Recognition of a Bacillus HPr family protein by an antibody Fv

A methionine, the first residue of the target chain, lay where the antibody's heavy-chain loops converged. The target was an HPr family phosphocarrier protein from Bacillus, and the site ran from this methionine across neighbouring strands to an acidic stretch of helix. All structures and binding outcomes here were computed from models, not measured.

Target sequence: MIEKQYTIIASTGFARAATLLVRAACKFHSHVFLLHQKKCVNLKNPPKSLIDVMSLGITPGTHIQIRAEGIDEEQALQTIENQVGRSGFIDSS

Starting Fv: VH: QVQLVQSGAEVKKPGSSVKVSCKASGYSFTKARISWVRQAPGQGLEYLGIIDPMVGTINYNEKFKGRVTITADKSTSTAYMELSSLRSEDTAVYYCARTDVITLNKKNRKMVWGQGTMVTVSS VL: DVVMTQSPLSLPVTLGQPASISCRSSQSVLGSLGRNRLYWFQQRPGQSPRRLIYEASNRDSGVPDRFSGSGSGTDFTLKISRVEAEDVGVYYCMQSFQSQRTFGQGTKLEIK

The predicted pose of the binder on its target:
């Protein structure tokens, strides 16, 4: 299991970013979770995953963690970071 | 200070089950994983499994799949390991350990071990 | 299963001299992000294990700098630059590649 923390930098396009997260996560064999504060969402359970991500109330300047566990966990995390980072939604530092 | 306190030694008969507890203190229980390792007398270390109390996932050593059950109770900050269908080969010291999630952009937290629980299976 | 093979299994060392322990895995434990999923543990007589090194070369908090880890892929080394009396015990390598965890057989370090 690996994780990376990201800072949220955009207030607009969150529905698009959430869609990218769920779609990217579903391409991998690994379990993938989004963590915000003390809440956790399974990203590999659409359409519920998208509803759950949108329900987190994530705002700019807050943190999320993406956790991946499985045979392709590193590729899953890197792909999600690249796709969501290119949308300008997260700061991957 | 971070501490893991395990339940006391147990003597069991073959075919029975044992449940070892591991009470965590000094940190937020869901911020790290709990792994289980055993050591037979005079032998090396053997991995049993790991639980992530935050996301609820469990990974077992395939050797023990079907005999080991790992659980966690967030309200008491306690992890449990249950081993069923005990054999004399299961005689060992059982350890729990706080195991950090590998965080790619943060330093790993120190690993902390429980004191161990001796389980003796005698025929 | 990834098999971890340690060498030597018994290591008598003179106090103040260096020690070196080898660990070899049956397959690479190097992840696609360039991280070696390899760890070193120390177990002093009658004590719980203690992690020394994570990800092949990083010392855990509170581990003296006389301990160092090196290697990548399948071949790894733990070095103690100057052995002290408190270093007596058994040393284990472990891999955690792809959600599997296996230990080496252990290396018993003793003072001559």
């Amino acid at each position: 299991m690996i994780e990376k923390q990201y800072t949220i930098i955009a207030s607009t396009g969150f529905a698009r970013a959430a869609t990218l997260l769920v779609r990217a996560a579903c391409k991998f064999h690994s379990h993938v979770f989004l963590l915000h504060q003390k809440k956790c969402v399974n990203l590999k359970n659409p359409p519920k995953s998208l509803i759950d991500v949108m329900s987190l109330g994530i705002t700019p300047g807050t943190h999320i963690q993406i956790r991946a566990e499985g045979i392709d966990e590193e590729q899953a995390l890197q792909t999600i970071e690249n796709q969501v980072g290119r949308s300008g939604f997260i700061d991957s530092s | 200070q971070v501490q893991l306190v395990q339940s006391g030694a147990e003597v069991k008969k073959p075919g029975s089950s044992v449940k070892v507890s591991c009470k965590a203190s000094g940190y937020s229980f869901t911020k790290a994983r709990i792994s289980w390792v055993r050591q037979a007398p005079g032998q090396g270390l053997e991995y049993l499994g790991i639980i992530d109390p935050m996301v609820g996932t469990i990974n077992y050593n395939e050797k023990f799949k079907g005999r080991v059950t790992i659980t966690a109770d967030k309200s008491t900050s306690t992890a449990y390991m249950e081993l069923s269908s005990l054999r004399s080969e299961d005689t060992a010291v059982y350890y729990c350990a706080r195991t950090d999630v590998i965080t790619l952009n943060k330093k790993n937290r120190k690993m902390v071990w429980g004191q161990g629980t001796m389980v003796t299976v005698s025929s | 299963d990834v098999v971890m093979t340690q060498s030597p299994l018994s290591l008598p060392v003179t106090l103040g001299q260096p020690a070196s322990i080898s660990c070899r895995s049956s397959q690479s434990v190097l992840g696609s992000l360039g991280r070696n999923r390899l760890y070193w543990f120390q177990q002093r007589p009658g004590q719980s294990p203690r992690r020394l090194i994570y990800e092949a070369s990083n010392r855990d908090s509170g581990v003296p700098d006389r301990f160092s880890g090196s290697g990548s892929g399948t071949d790894f080394t733990l070095k103690i630059s100057r052995v002290e009396a408190e270093d007596v015990g058994v040393y284990y390598c472990m891999q955690s590649f792809q959600s599997q965890r296996t230990f080496g057989q252990g290396t018993k370090l003793e003072i001559k």

The prefixes H: and L: mark the binder's heavy and light chains, each numbered sequentially, and residues without a prefix belong to the target. Each mutant was made from the best design so far, called the working design.

1. H:p.Met54Tyr replaced a CDR-H2 methionine that rested against Leu35, Lys38, Lys39 and Arg67. Judged against the working design, the mutant's predicted hold on the target was far looser. No reliable bound arrangement emerged. A rigid ring probably could not follow a surface to which the flexible methionine had adapted, and methionine was retained.

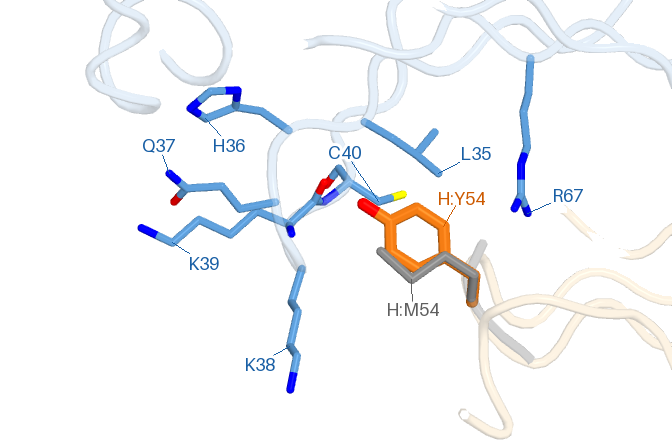
H:p.Met54Tyr overlaid on the earlier pose near Leu35, Lys38, Lys39 and Arg67, with the old side chain gray, the new one orange and target residues blue. These views use one predicted model apiece and draw its polar contacts as dashes; the text counts only contacts that most of the models share.

2. H:p.Asp52Glu lengthened a CDR-H2 aspartate that touched Met1 and formed a salt bridge with Arg67. The predicted effect on affinity was severely detrimental, and aspartate stayed. The mutant could not be placed on the target with confidence. Since the charge was conserved, the extra methylene may have carried the carboxylate out of position.

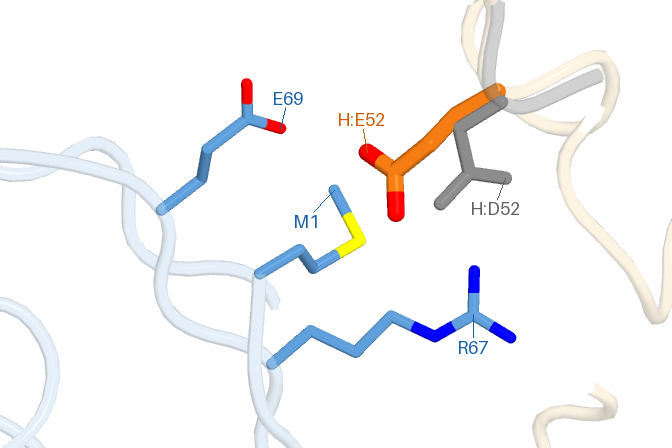
H:p.Asp52Glu overlaid on the earlier pose, with Met1, Arg67 and Glu69.

3. H:p.Thr57Met changed a CDR-H2 threonine that lay against Phe33 and hydrogen-bonded to Glu69. Carrying it, the binder was improved in predicted binding and became the working design. Methionine gave up the hydrogen bond but spread over His31, Phe33 and Glu69, and this broader packing probably suited the aromatic patch. Elsewhere, H:Ile102 gained a backbone hydrogen bond with Met1 and L:Ser99 bonded to Glu69, while H:Thr103 lost its bond to Glu3.

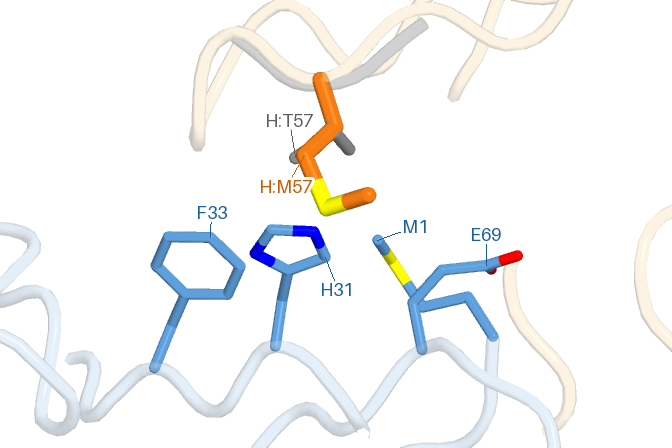
H:p.Thr57Met beside Met1, His31, Phe33 and Glu69.

4. L:p.Leu33Trp enlarged a CDR-L1 leucine that leaned on Glu74 in the helix and hydrogen-bonded to it through its own backbone. The mutant was predicted to be a weaker hit than the working design and was dropped. Tryptophan touched Glu74, Leu77 and Gln78, but the backbone bond disappeared and H:Leu104 lost contact with Leu77. Accommodating the indole may have shifted the loop at a cost greater than the added packing repaid.

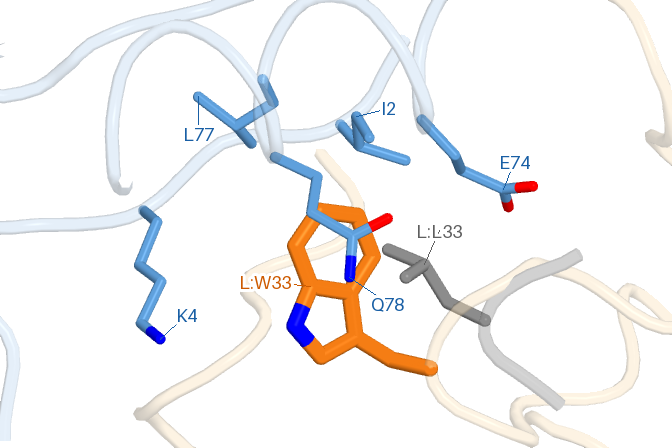
L:p.Leu33Trp with Glu74, Leu77 and Gln78.

5. L:p.Ala56Gly removed a methyl group from a CDR-L2 position that had no persistent contact with the target. In the model, the mutant looked like neither a better nor a worse binder than the working design. Glycine made no lasting contact either, presumably because the position lay outside the interface. Alanine was kept.

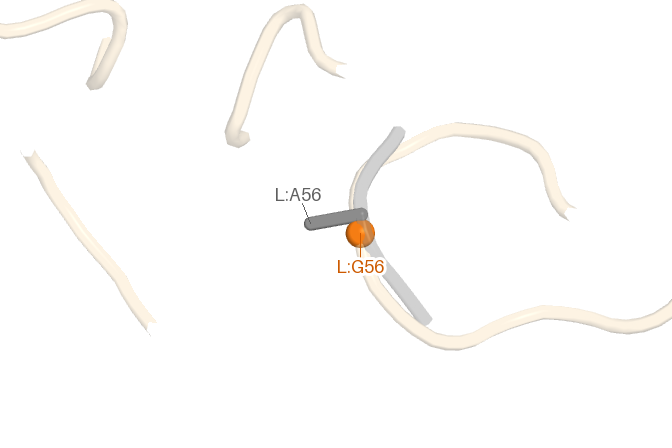
L:p.Ala56Gly, with no target residue near enough to be shown.

6. H:p.Asn59Val replaced a CDR-H2 asparagine that hydrogen-bonded to Glu69. Against the working design, the computed hold on the target was neither firmer nor looser. Valine rested against Glu69, while hydrogen bonds appeared from H:Thr103 to Glu3 and from L:Ser99 to the Gly70 backbone. Gains and losses apparently balanced, and the substitution was not adopted.

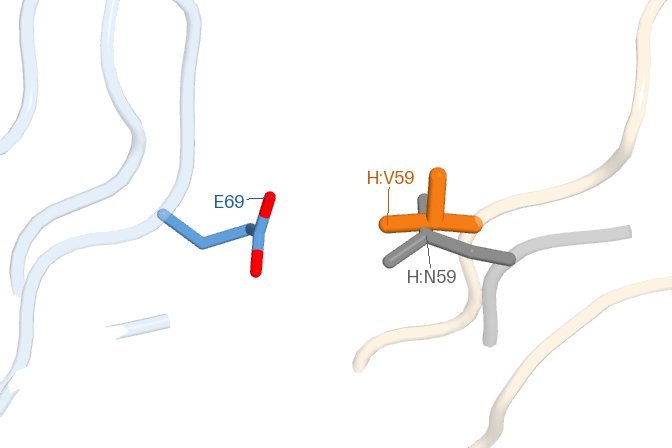
H:p.Asn59Val next to Glu69.

7. H:p.Asp52Thr removed the charge from the aspartate that touched Met1 and paired with Arg67. The expected effect on affinity was detrimental. Threonine still met Met1 but could not form the salt bridge, and H:Met54 lost contact with Lys39. Added CDR-H3 contacts with Ile2 and Glu3 seemingly could not make up for the ion pair, so aspartate remained.

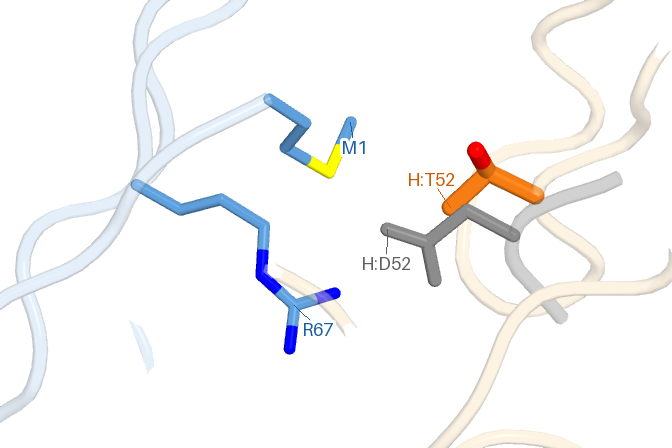
H:p.Asp52Thr with Met1 and Arg67.

8. L:p.Gly31Lys added a long, basic side chain where a CDR-L1 glycine had only grazed Glu74. With this substitution, modelled binding was improved over the working design, and the lysine was carried forward. It lay along Glu73 and Glu74 and formed a salt bridge with Glu73. Matching the charge of the acidic helix probably outweighed losses elsewhere, which included the contact of H:Met57 with Phe33 and the bond from L:Ser99 to Glu69.

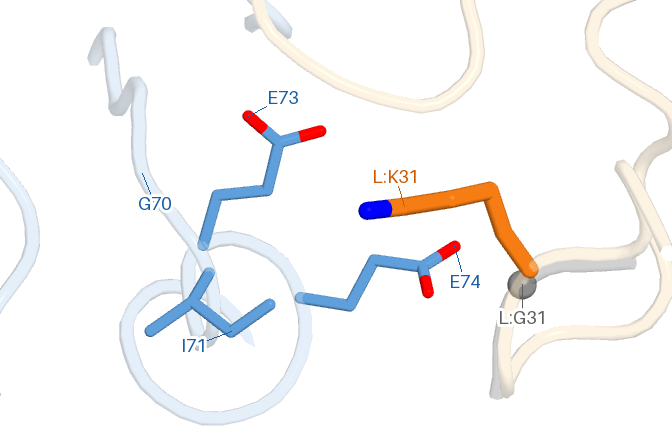
L:p.Gly31Lys beside Gly70, Ile71, Glu73 and Glu74.

9. H:p.Lys106Arg exchanged a CDR-H3 lysine that touched Gln5 and hydrogen-bonded to it. The resulting binder was a stronger predicted hit and became the working design. Arginine left Gln5 for a salt bridge with Glu3, and H:Met57 regained Phe33, although H:Arg33 lost a salt bridge with Glu69. The good geometric match between guanidinium and carboxylate may explain the gain, but the accompanying shifts could also have contributed.

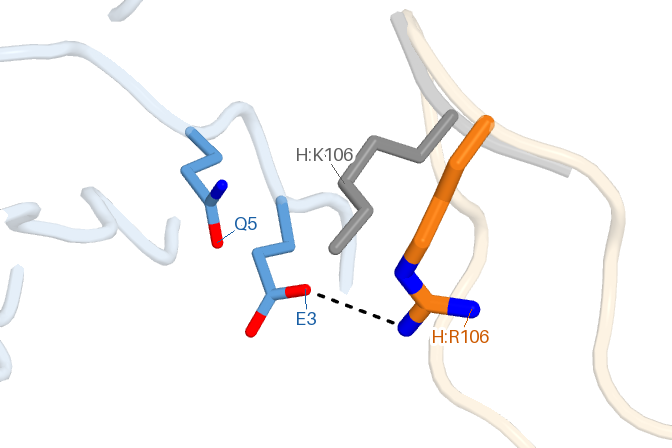
H:p.Lys106Arg with Glu3 and Gln5.

10. H:p.Val55Tyr put an aromatic ring in place of a CDR-H2 valine seated on Phe33 and Cys40. The modelled mutant looked like a far worse binder than the working design and was set aside. Tyrosine touched the same residues, while H:Met54 lost Lys39, H:Val101 lost Glu3 and H:Arg106 gained a bond to Gln5. These modest changes did not explain so large a decline, though crowding by the ring was a possible cause.

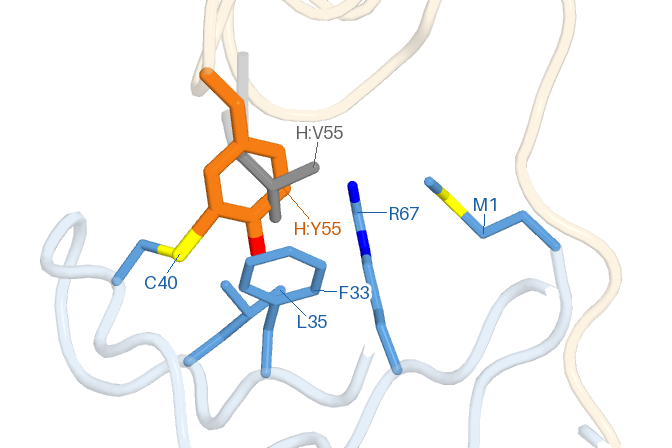
H:p.Val55Tyr among Met1, Phe33, Leu35, Cys40 and Arg67.

11. H:p.Asn105Gly removed a CDR-H3 side chain that lay against Lys4, at a position hydrogen-bonded to the Gln5 backbone. The mutant's predicted hold was about as firm as that of the working design, which kept its asparagine. Glycine made no stable contact, and the salt bridge from H:Arg106 to Glu3 also lapsed. Compensation may have come from H:Thr103 bonding to Glu3, H:Val101 meeting Ile2 and H:Asp52 meeting Met1.

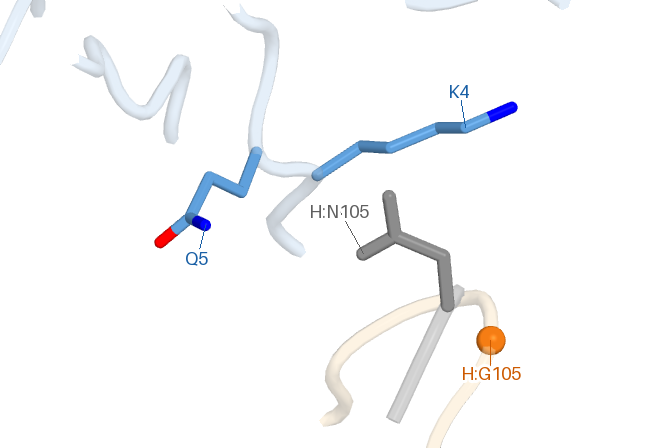
H:p.Asn105Gly beside Lys4 and Gln5.

12. H:p.Leu104Asp made acidic a CDR-H3 position where leucine touched Lys4 and paired backbone to backbone with Glu3. The computed effect on affinity was detrimental, and leucine was retained. Aspartate had no sustained contact with the target, and neighbouring H:Asn105 let go of Lys4 and Gln5, although H:Arg33 regained its salt bridge with Glu69. Repulsion from Glu3, or the cost of stripping water from a carboxylate, may have peeled this segment from the strand.

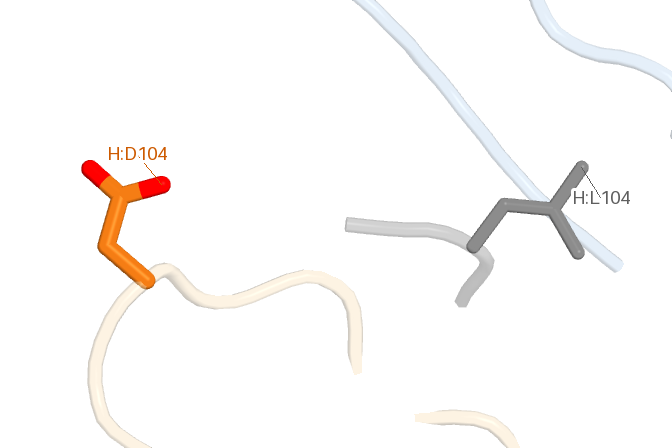
H:p.Leu104Asp, with the earlier binder overlaid on the new pose and no target residue near enough to be shown.

13. H:p.Met57Ser shortened the methionine that covered His31, Phe33 and Glu69. Carrying serine, the binder was impaired in predicted binding relative to the working design, so methionine stayed. Serine hydrogen-bonded to Glu69, as the original threonine had, but reached neither ring, and H:Met54 lost Lys39. Together, the two hydroxyl residues suggested that broad packing was worth more here than that hydrogen bond.

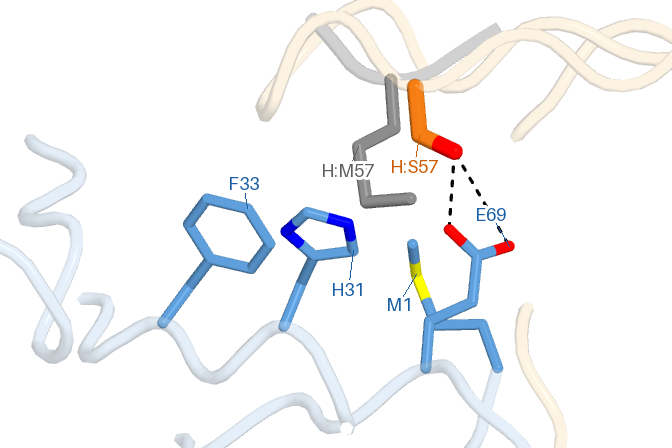
H:p.Met57Ser with Met1, His31, Phe33 and Glu69.

14. L:p.Ser32His replaced a CDR-L1 serine whose hydroxyl hydrogen-bonded to Glu74 and Gln75, and whose backbone also bonded to Glu74. The mutant was predicted to be a hit comparable to the working design and was not taken forward. Histidine preserved the backbone bond and rested against Gln75. The hydroxyl's bonds thus seemed replaceable, perhaps because the new packing offset their loss.

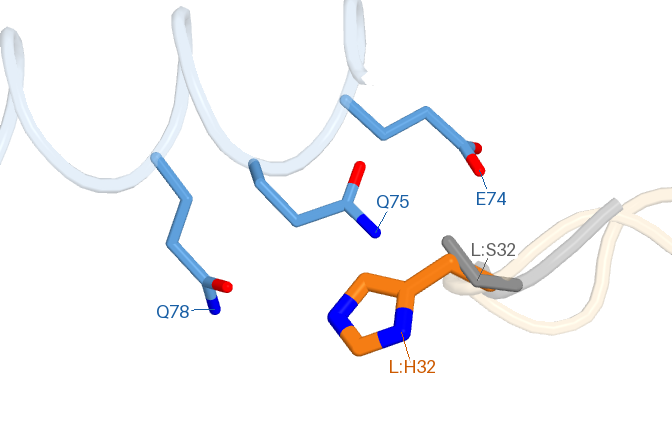
L:p.Ser32His beside Glu74, Gln75 and Gln78.

15. H:p.Asp52Ile set a branched hydrocarbon in place of the aspartate paired with Arg67. By prediction, the mutant looked like a far worse binder than the working design and was discarded. Modelling gave no trustworthy complex from which to read contacts. Isoleucine presumably left Arg67 without a partner while adding nonpolar bulk beside it.

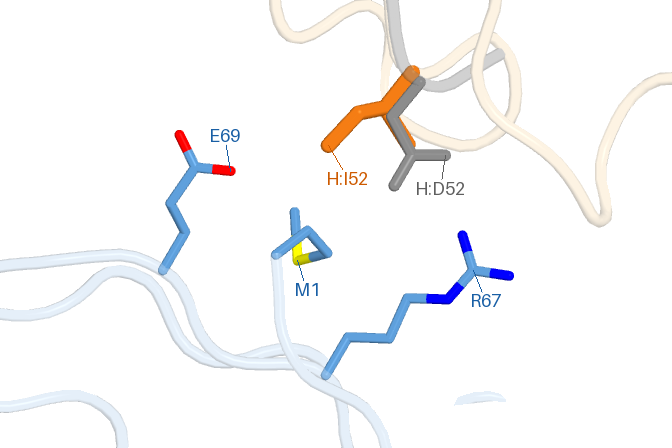
H:p.Asp52Ile overlaid on the earlier pose, with Met1, Arg67 and Glu69.

The best design overall combined H:p.Thr57Met, L:p.Gly31Lys and H:p.Lys106Arg. It was predicted to bind far better than the starting Fv, and its interface was modelled with confidence.

Final Fv: VH: QVQLVQSGAEVKKPGSSVKVSCKASGYSFTKARISWVRQAPGQGLEYLGIIDPMVGMINYNEKFKGRVTITADKSTSTAYMELSSLRSEDTAVYYCARTDVITLNRKNRKMVWGQGTMVTVSS VL: DVVMTQSPLSLPVTLGQPASISCRSSQSVLKSLGRNRLYWFQQRPGQSPRRLIYEASNRDSGVPDRFSGSGSGTDFTLKISRVEAEDVGVYYCMQSFQSQRTFGQGTKLEIK

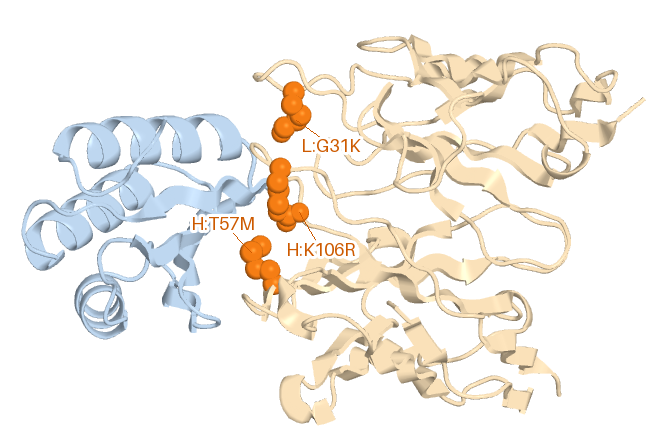
The whole final complex, with the target pale blue, the binder pale orange and the side chains that differ from the start as orange spheres.

Against the target's strands, the predictions favored a closely fitted CDR-H2. H:Asp52 supplied a short acidic side chain for Arg67, and neither a longer acid nor the neutral residues tried could stand in for it. Flexible H:Met54 and compact H:Val55 covered the surface around Phe33, Leu35 and Cys40, while H:Met57 served better over His31 and Phe33 than a small hydroxyl residue.

Along the N-terminal strand, the favored design paired the backbones of H:Ile102 and H:Leu104 with the target's, kept the nonpolar leucine against Lys4 and offered H:Arg106 to Glu3. At the helix, it kept backbone bonds from L:Ser32 and L:Leu33 to Glu74 and added positive charge with L:Lys31. In the final model that lysine lay against Glu74 while L:Arg37 paired with Glu73, so overall charge complementarity may have mattered more than any particular salt bridge.

The predictions tolerated the substitutions tried at H:Asn59, H:Asn105, L:Ser32 and L:Ala56. They argued against tryptophan in place of L:Leu33 and aspartate in place of H:Leu104, and most strongly against replacing H:Asp52 or putting tyrosine at H:Met54 or H:Val55.